User: The target is the EIIB subunit of a Fusobacterium PTS sugar transporter, possibly just one domain of it, and the binder is a nanobody.

Target: MKFFKNLFSKLNTEKNLDLDTVGDDMLLVIAKEYIEALGGKENIKNIYSCSTRLRVCLKENKIEKDKLIEKGAKKIIDLDDFNYQIVIGEKAIKLEENINRYLR

Starting nanobody: QVQLVESGGGVVQTGDSLMLSCTVSGHTFSKYIVGWFRQTPRKQREFVAAIANRFGYTIYGNSVKGRFTVSRDNAKNMVYLRMNSLKPEDTAVYFCAVPTSYGGSFSDPNSYDYWGQGTQVTVSS

Where do they meet?

Model: Mainly along a target helix carrying D25, M26, L28, V29, I30, K32, E33 and E36, and the loop before it. The nanobody reaches this site chiefly through CDR2 and CDR3. Numbering runs sequentially along each chain, not by an antibody scheme. All structures and binding outcomes here are computer predictions, not measurements.

User: Each variant mutates the best nanobody so far, the incumbent. In CDR3, F106 packs against target D25, M26 and V29. How do you rate F106->L?

Model: Harmful, by prediction. No reliable pose emerges. The smaller leucine may cover this patch too poorly in the starting design.

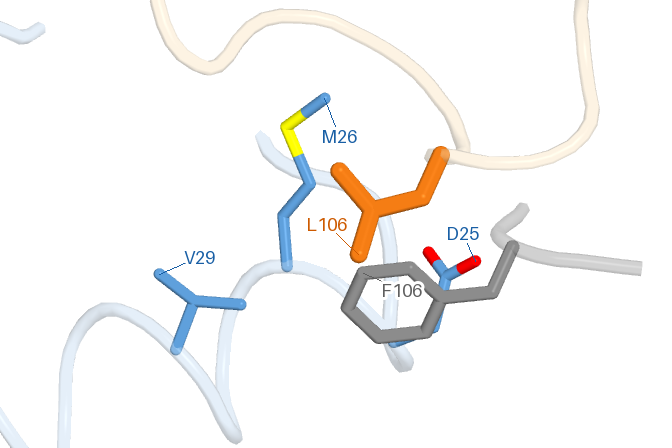
F106->L beside target D25, M26 and V29, with the old side chain gray, the new one orange and target residues blue. Each close-up shows one of several predicted models, with close polar atoms joined by dashes; the text follows the consensus of the predictions, so the two can differ.

User: CDR3's S105 hydrogen-bonds to target D25. What happens to binding with S105->I?

Model: It is predicted to go down, and the placement becomes uncertain. Isoleucine has no hydroxyl to offer the aspartate, which may explain it.

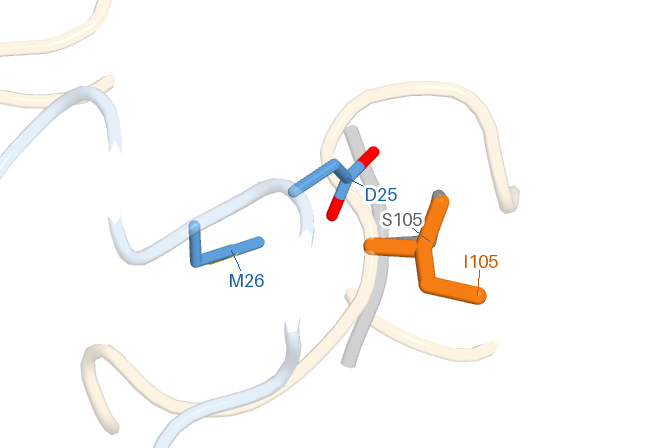
S105->I laid onto the earlier pose, with target D25 and M26.

User: Next to it, G104 only grazes target G23, D25 and M26. Does G104->K raise, lower or preserve binding?

Model: It lowers predicted binding, leaving no dependable pose. A long, charged side chain may not fit this part of the loop.

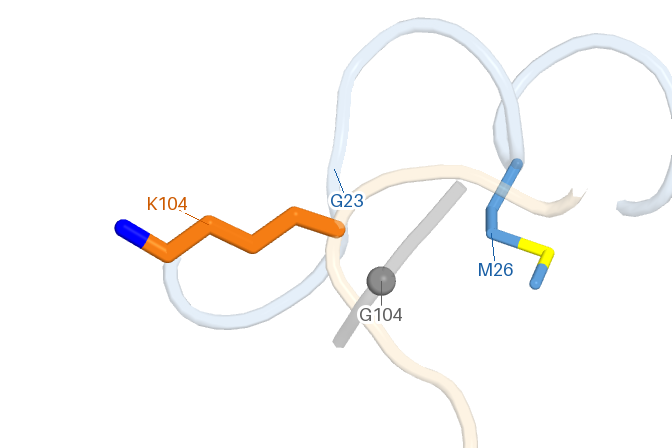
G104->K near target G23 and M26.

User: In CDR2, F55 lies against target K32, E33 and E36, and Y57 against target L28 and the target's own Y102. How does F55->Y with Y57->I stack up against the incumbent?

Model: Ahead in predicted binding, so it becomes the incumbent. The pose shifts. Y55 packs against target V29, K32 and E33 and hydrogen-bonds to both glutamates, while I57 meets target L28 and V29. Binder R54 switches its salt bridge from target E33 to E36, and binder Y102 leaves target V22 and G23, gaining E33 and K71. Neither mutation can be credited alone.

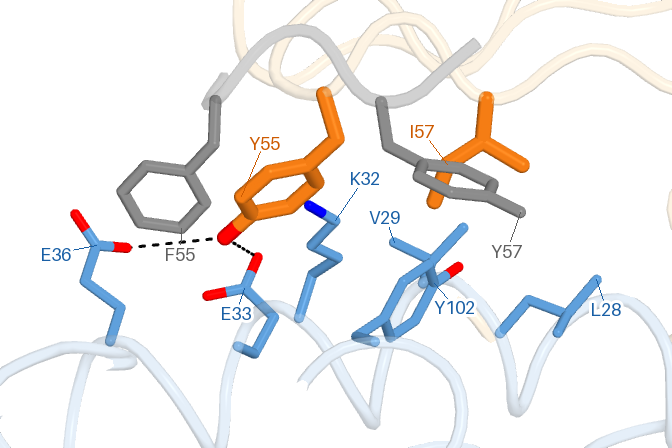
F55->Y and Y57->I with target L28, V29, K32, E33, E36 and Y102.

User: Binder Y102, in CDR3, now touches target L17, V29, I30 and K71 and hydrogen-bonds to E33. Binder G104 makes backbone hydrogen bonds with target T21 and G23. Does Y102->R with G104->S damage binding?

Model: It does; predicted binding suffers badly, with no credible pose. Losing the ring and crowding the glycine position could both contribute.

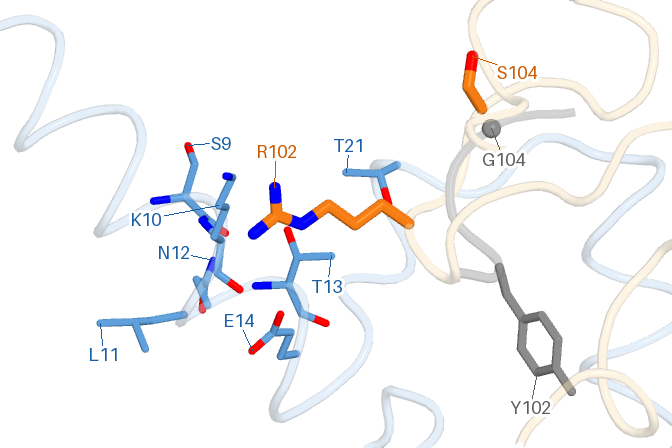
Y102->R and G104->S laid onto the earlier pose, with target S9 through E14 and T21.

User: How would you rate Y102->E alone, at that spot among target L17, V29, I30, E33 and K71?

Model: Harmful, the prediction says. Glutamate keeps target L17 and I30 and forms a salt bridge with K71, but it loses V29 and sits close to the like-charged E33. Repulsion and poorer packing probably outweigh the bridge.

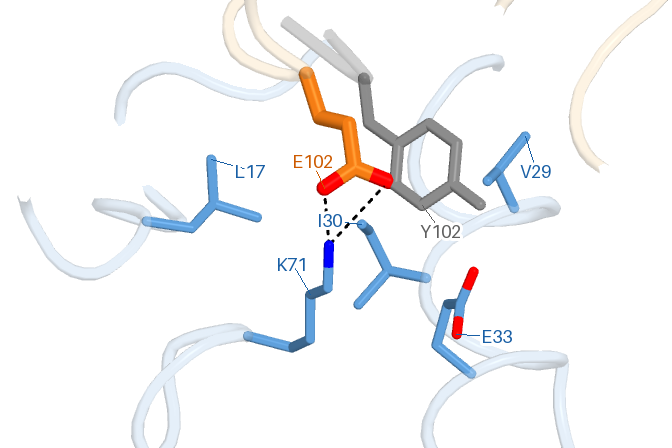
Y102->E among target L17, V29, I30, E33 and K71.

User: In the current pose, F106 packs against target D25, M26 and V29, with a backbone hydrogen bond to D25. What happens with F106->L now?

Model: Predicted binding stays put, and the incumbent remains. Leucine loses target V29, but binder A52 picks it up, while binder I57 gains target K32 and binder S107 a backbone bond to D25. Such compensation may be why this background tolerates a mutation the starting design did not.

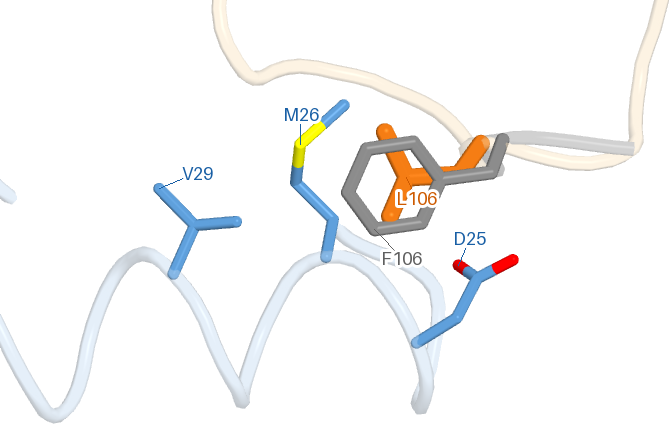
F106->L beside target D25, M26 and V29.

User: Does Y102->W raise, lower or preserve binding, given the tyrosine's packing and its hydrogen bond to target E33?

Model: It preserves predicted binding, without displacing the incumbent. Tryptophan covers target L17, V29, I30 and E33, but loses K71 and the hydrogen bond. Binder R54 adds a bridge to E33. An aromatic ring seems to matter more here than the hydroxyl.

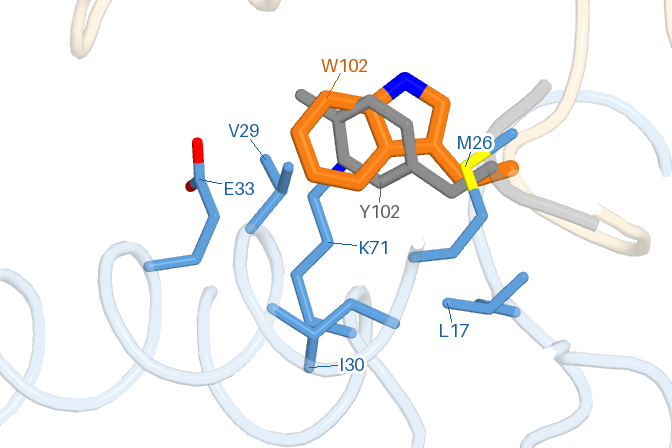
Y102->W with target L17, M26, V29, I30, E33 and K71.

User: CDR2's R54 forms a salt bridge with target E36. How does R54->H compare with the incumbent?

Model: Behind it in predicted binding. Histidine makes no lasting contact with the target, probably because it is shorter and mostly uncharged.

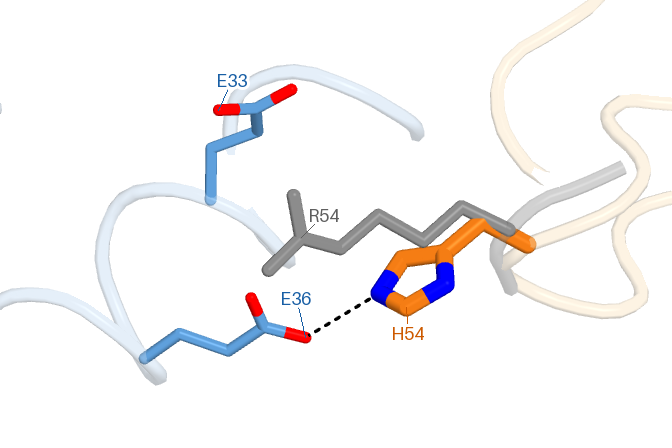
R54->H near target E33 and E36.

User: G104's backbone bonds to target T21 and G23. Does G104->A damage binding?

Model: It does; modelled binding suffers. The bond to target G23 survives, but the one to T21 goes, as does binder Y55's bond to target E33. Even a methyl group may disturb the loop's fit.

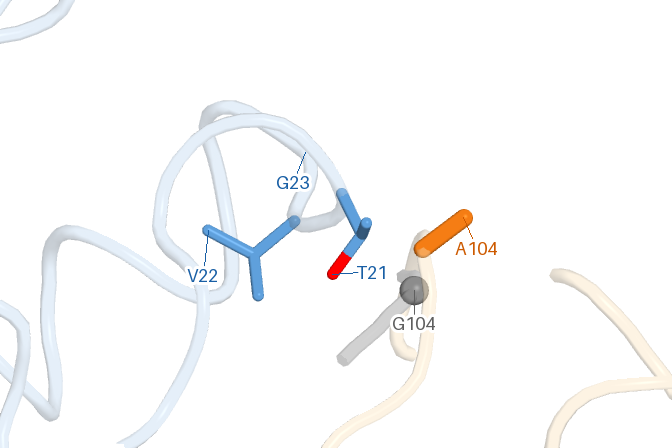
G104->A beside target T21, V22 and G23.

User: I57 rests on target L28 and V29. How do you rate I57->F?

Model: Very harmful, by prediction, with no trustworthy pose. The shifted interface may lack room for a ring here, although the starting pose accommodated tyrosine.

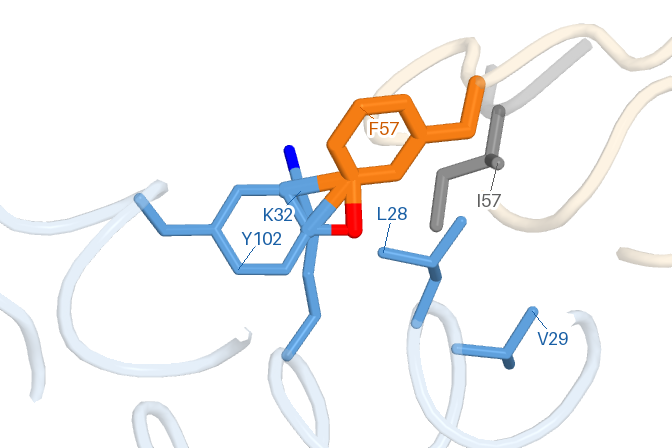
I57->F with target L28, V29, K32 and Y102.

User: What happens with G104->I, where glycine pairs with the backbone of target T21 and G23?

Model: Predicted binding falls sharply, and the nanobody finds no clear placement. A branched side chain likely restricts the loop or crowds the target.

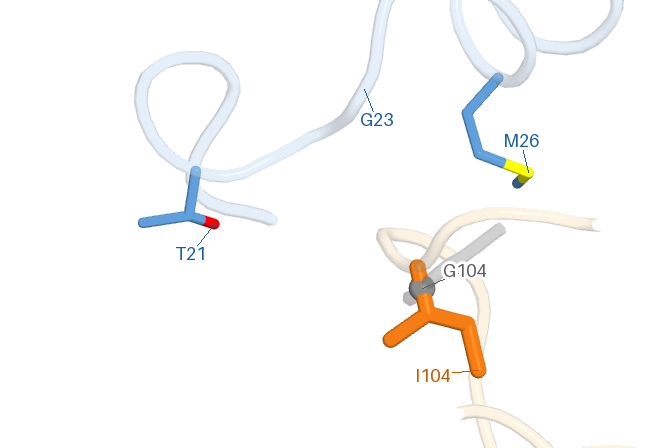
G104->I near target T21, G23 and M26.

User: R54 bridges to target E36, while Y55 packs along target V29, K32 and E33 and hydrogen-bonds to E33 and E36. Does R54->H with Y55->L raise, lower or preserve binding?

Model: It lowers predicted binding greatly, and no convincing pose remains. R54->H alone costs less, so replacing the ring with leucine probably adds to the damage.

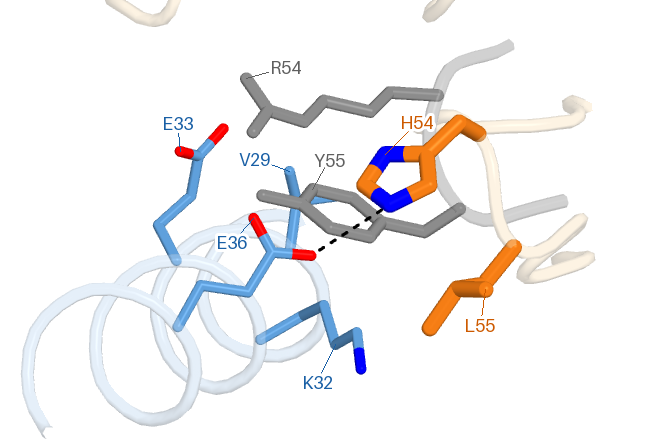
R54->H and Y55->L with target V29, K32, E33 and E36.

User: Y55 sits by those two target glutamates and K32. How does Y55->R stack up?

Model: Far behind in predicted binding, with the pose unresolved. Arginine could in principle pair with the glutamates, but it may pack less well than a ring and be repelled by target K32.

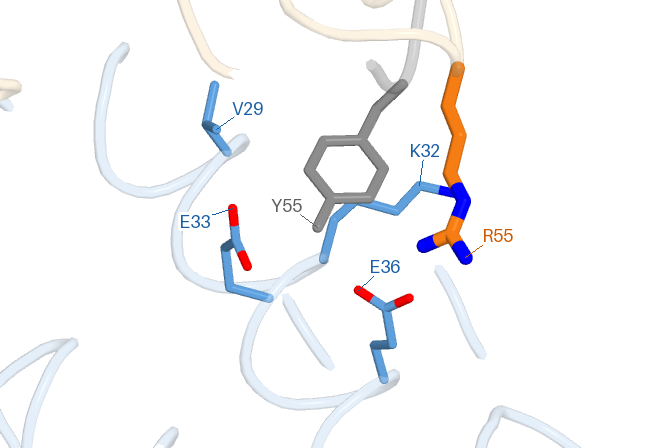
Y55->R laid onto the earlier pose, with target V29, K32, E33 and E36.

User: Y55 hydrogen-bonds to target E33 and E36, and F106 covers target D25, M26 and V29. Does Y55->F with F106->L damage binding?

Model: It doesn't; predicted binding is stable, and the incumbent stays. F55 packs against target V29, K32, E33 and E36, L106 again loses V29, and binder R54 moves from E36 to E33. Since F106->L alone is also neutral here, the hydroxyl at 55 looks dispensable.

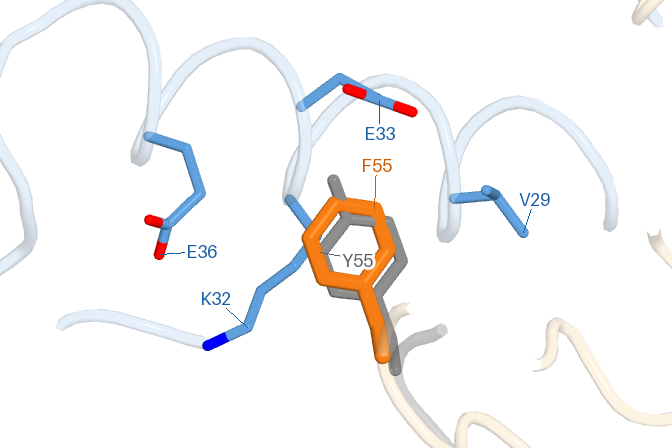
Y55->F beside target V29, K32, E33 and E36.

User: How do you rate F106->M, at that same patch of target D25, M26 and V29?

Model: Beneficial, by prediction, and it becomes the incumbent. Methionine keeps all three contacts and the backbone bond. Binder A52 gains target V29, binder I59 reaches target D25, and binder S107 adds a backbone bond to D25. A flexible chain may let these neighbors settle in while still reaching V29, which leucine misses.

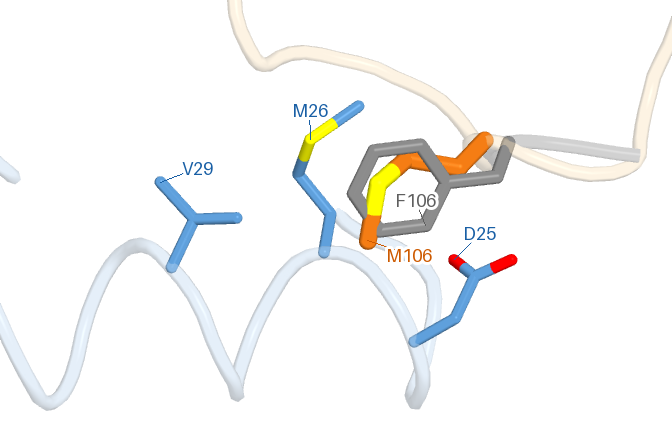
F106->M with target D25, M26 and V29.

User: With M106 in place, what happens when G104->S alters the residue bonded to target T21 and G23?

Model: Predicted binding goes down. Only the bond to target G23 remains, while binder Y102 loses target I30 and binder M106 loses target M26. A small side chain seems enough to unsettle nearby packing.

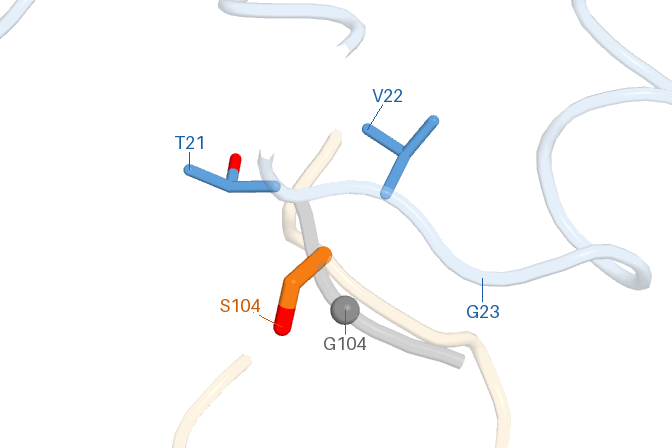
G104->S beside target T21, V22 and G23.

User: And does G104->I, at that contact with target T21 and G23, raise, lower or preserve binding in this background?

Model: It lowers predicted binding, though less severely than before. A pose forms, with the bond to target G23 but not T21. Glycine's small size or backbone freedom is probably what suits this position.

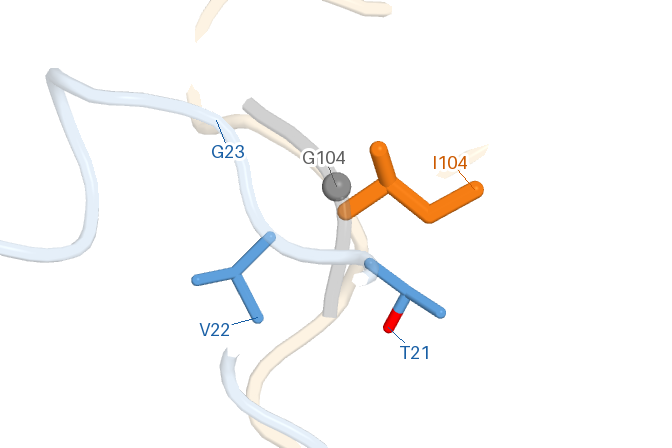
G104->I beside target T21, V22 and G23.

User: P99, early in CDR3, has no persistent target contact. How does P99->S compare with the incumbent?

Model: Ahead in predicted binding, making it the incumbent. Serine has no persistent contact either. Binder R54 adds a bridge to target E33, but binder Y102 loses target I30 and its bond to E33, and binder G104 loses T21. These contacts do not clearly explain the gain; removing proline may relax the loop.

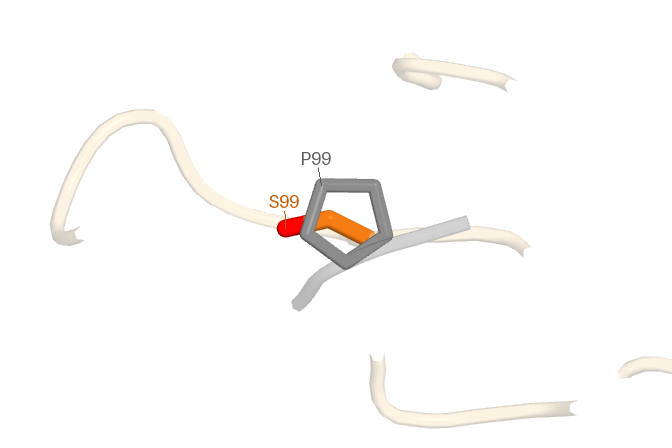
P99->S, with no target residue close enough to be drawn.

User: Which design is best overall?

Model: That one, carrying F55->Y, Y57->I, F106->M and P99->S. Its predicted binding is far better than the start's, and its interface is modelled with confidence.

Final nanobody: QVQLVESGGGVVQTGDSLMLSCTVSGHTFSKYIVGWFRQTPRKQREFVAAIANRYGITIYGNSVKGRFTVSRDNAKNMVYLRMNSLKPEDTAVYFCAVSTSYGGSMSDPNSYDYWGQGTQVTVSS

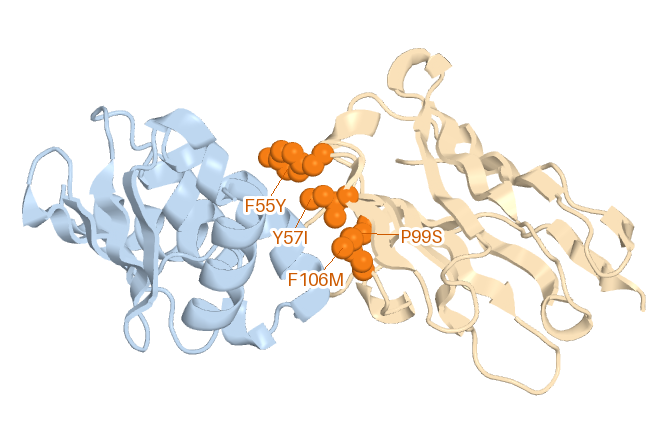
The final complex, with the target pale blue, the binder pale orange and side chains that differ from the start as orange spheres.

User: What does this target want from a binder?

Model: The predictions favor nonpolar cover over target M26, L28 and V29, with polar partners for the acidic residues on either side. In CDR2, that means arginine at 54 for target E33 and E36, tyrosine or phenylalanine at 55 along the helix, and isoleucine rather than phenylalanine at 57.

In CDR3, they favor tyrosine or tryptophan at 102 against target L17 and V29, glycine at 104 against target G23, serine at 105 for target D25, and methionine at 106 across target D25, M26 and V29. Serine is preferred to proline at 99, apparently indirectly.

They disfavor every side chain tried at 104, isoleucine at 105, histidine at 54, and trading the ring at 55 or 102 for a charge, even with an opposite charge nearby.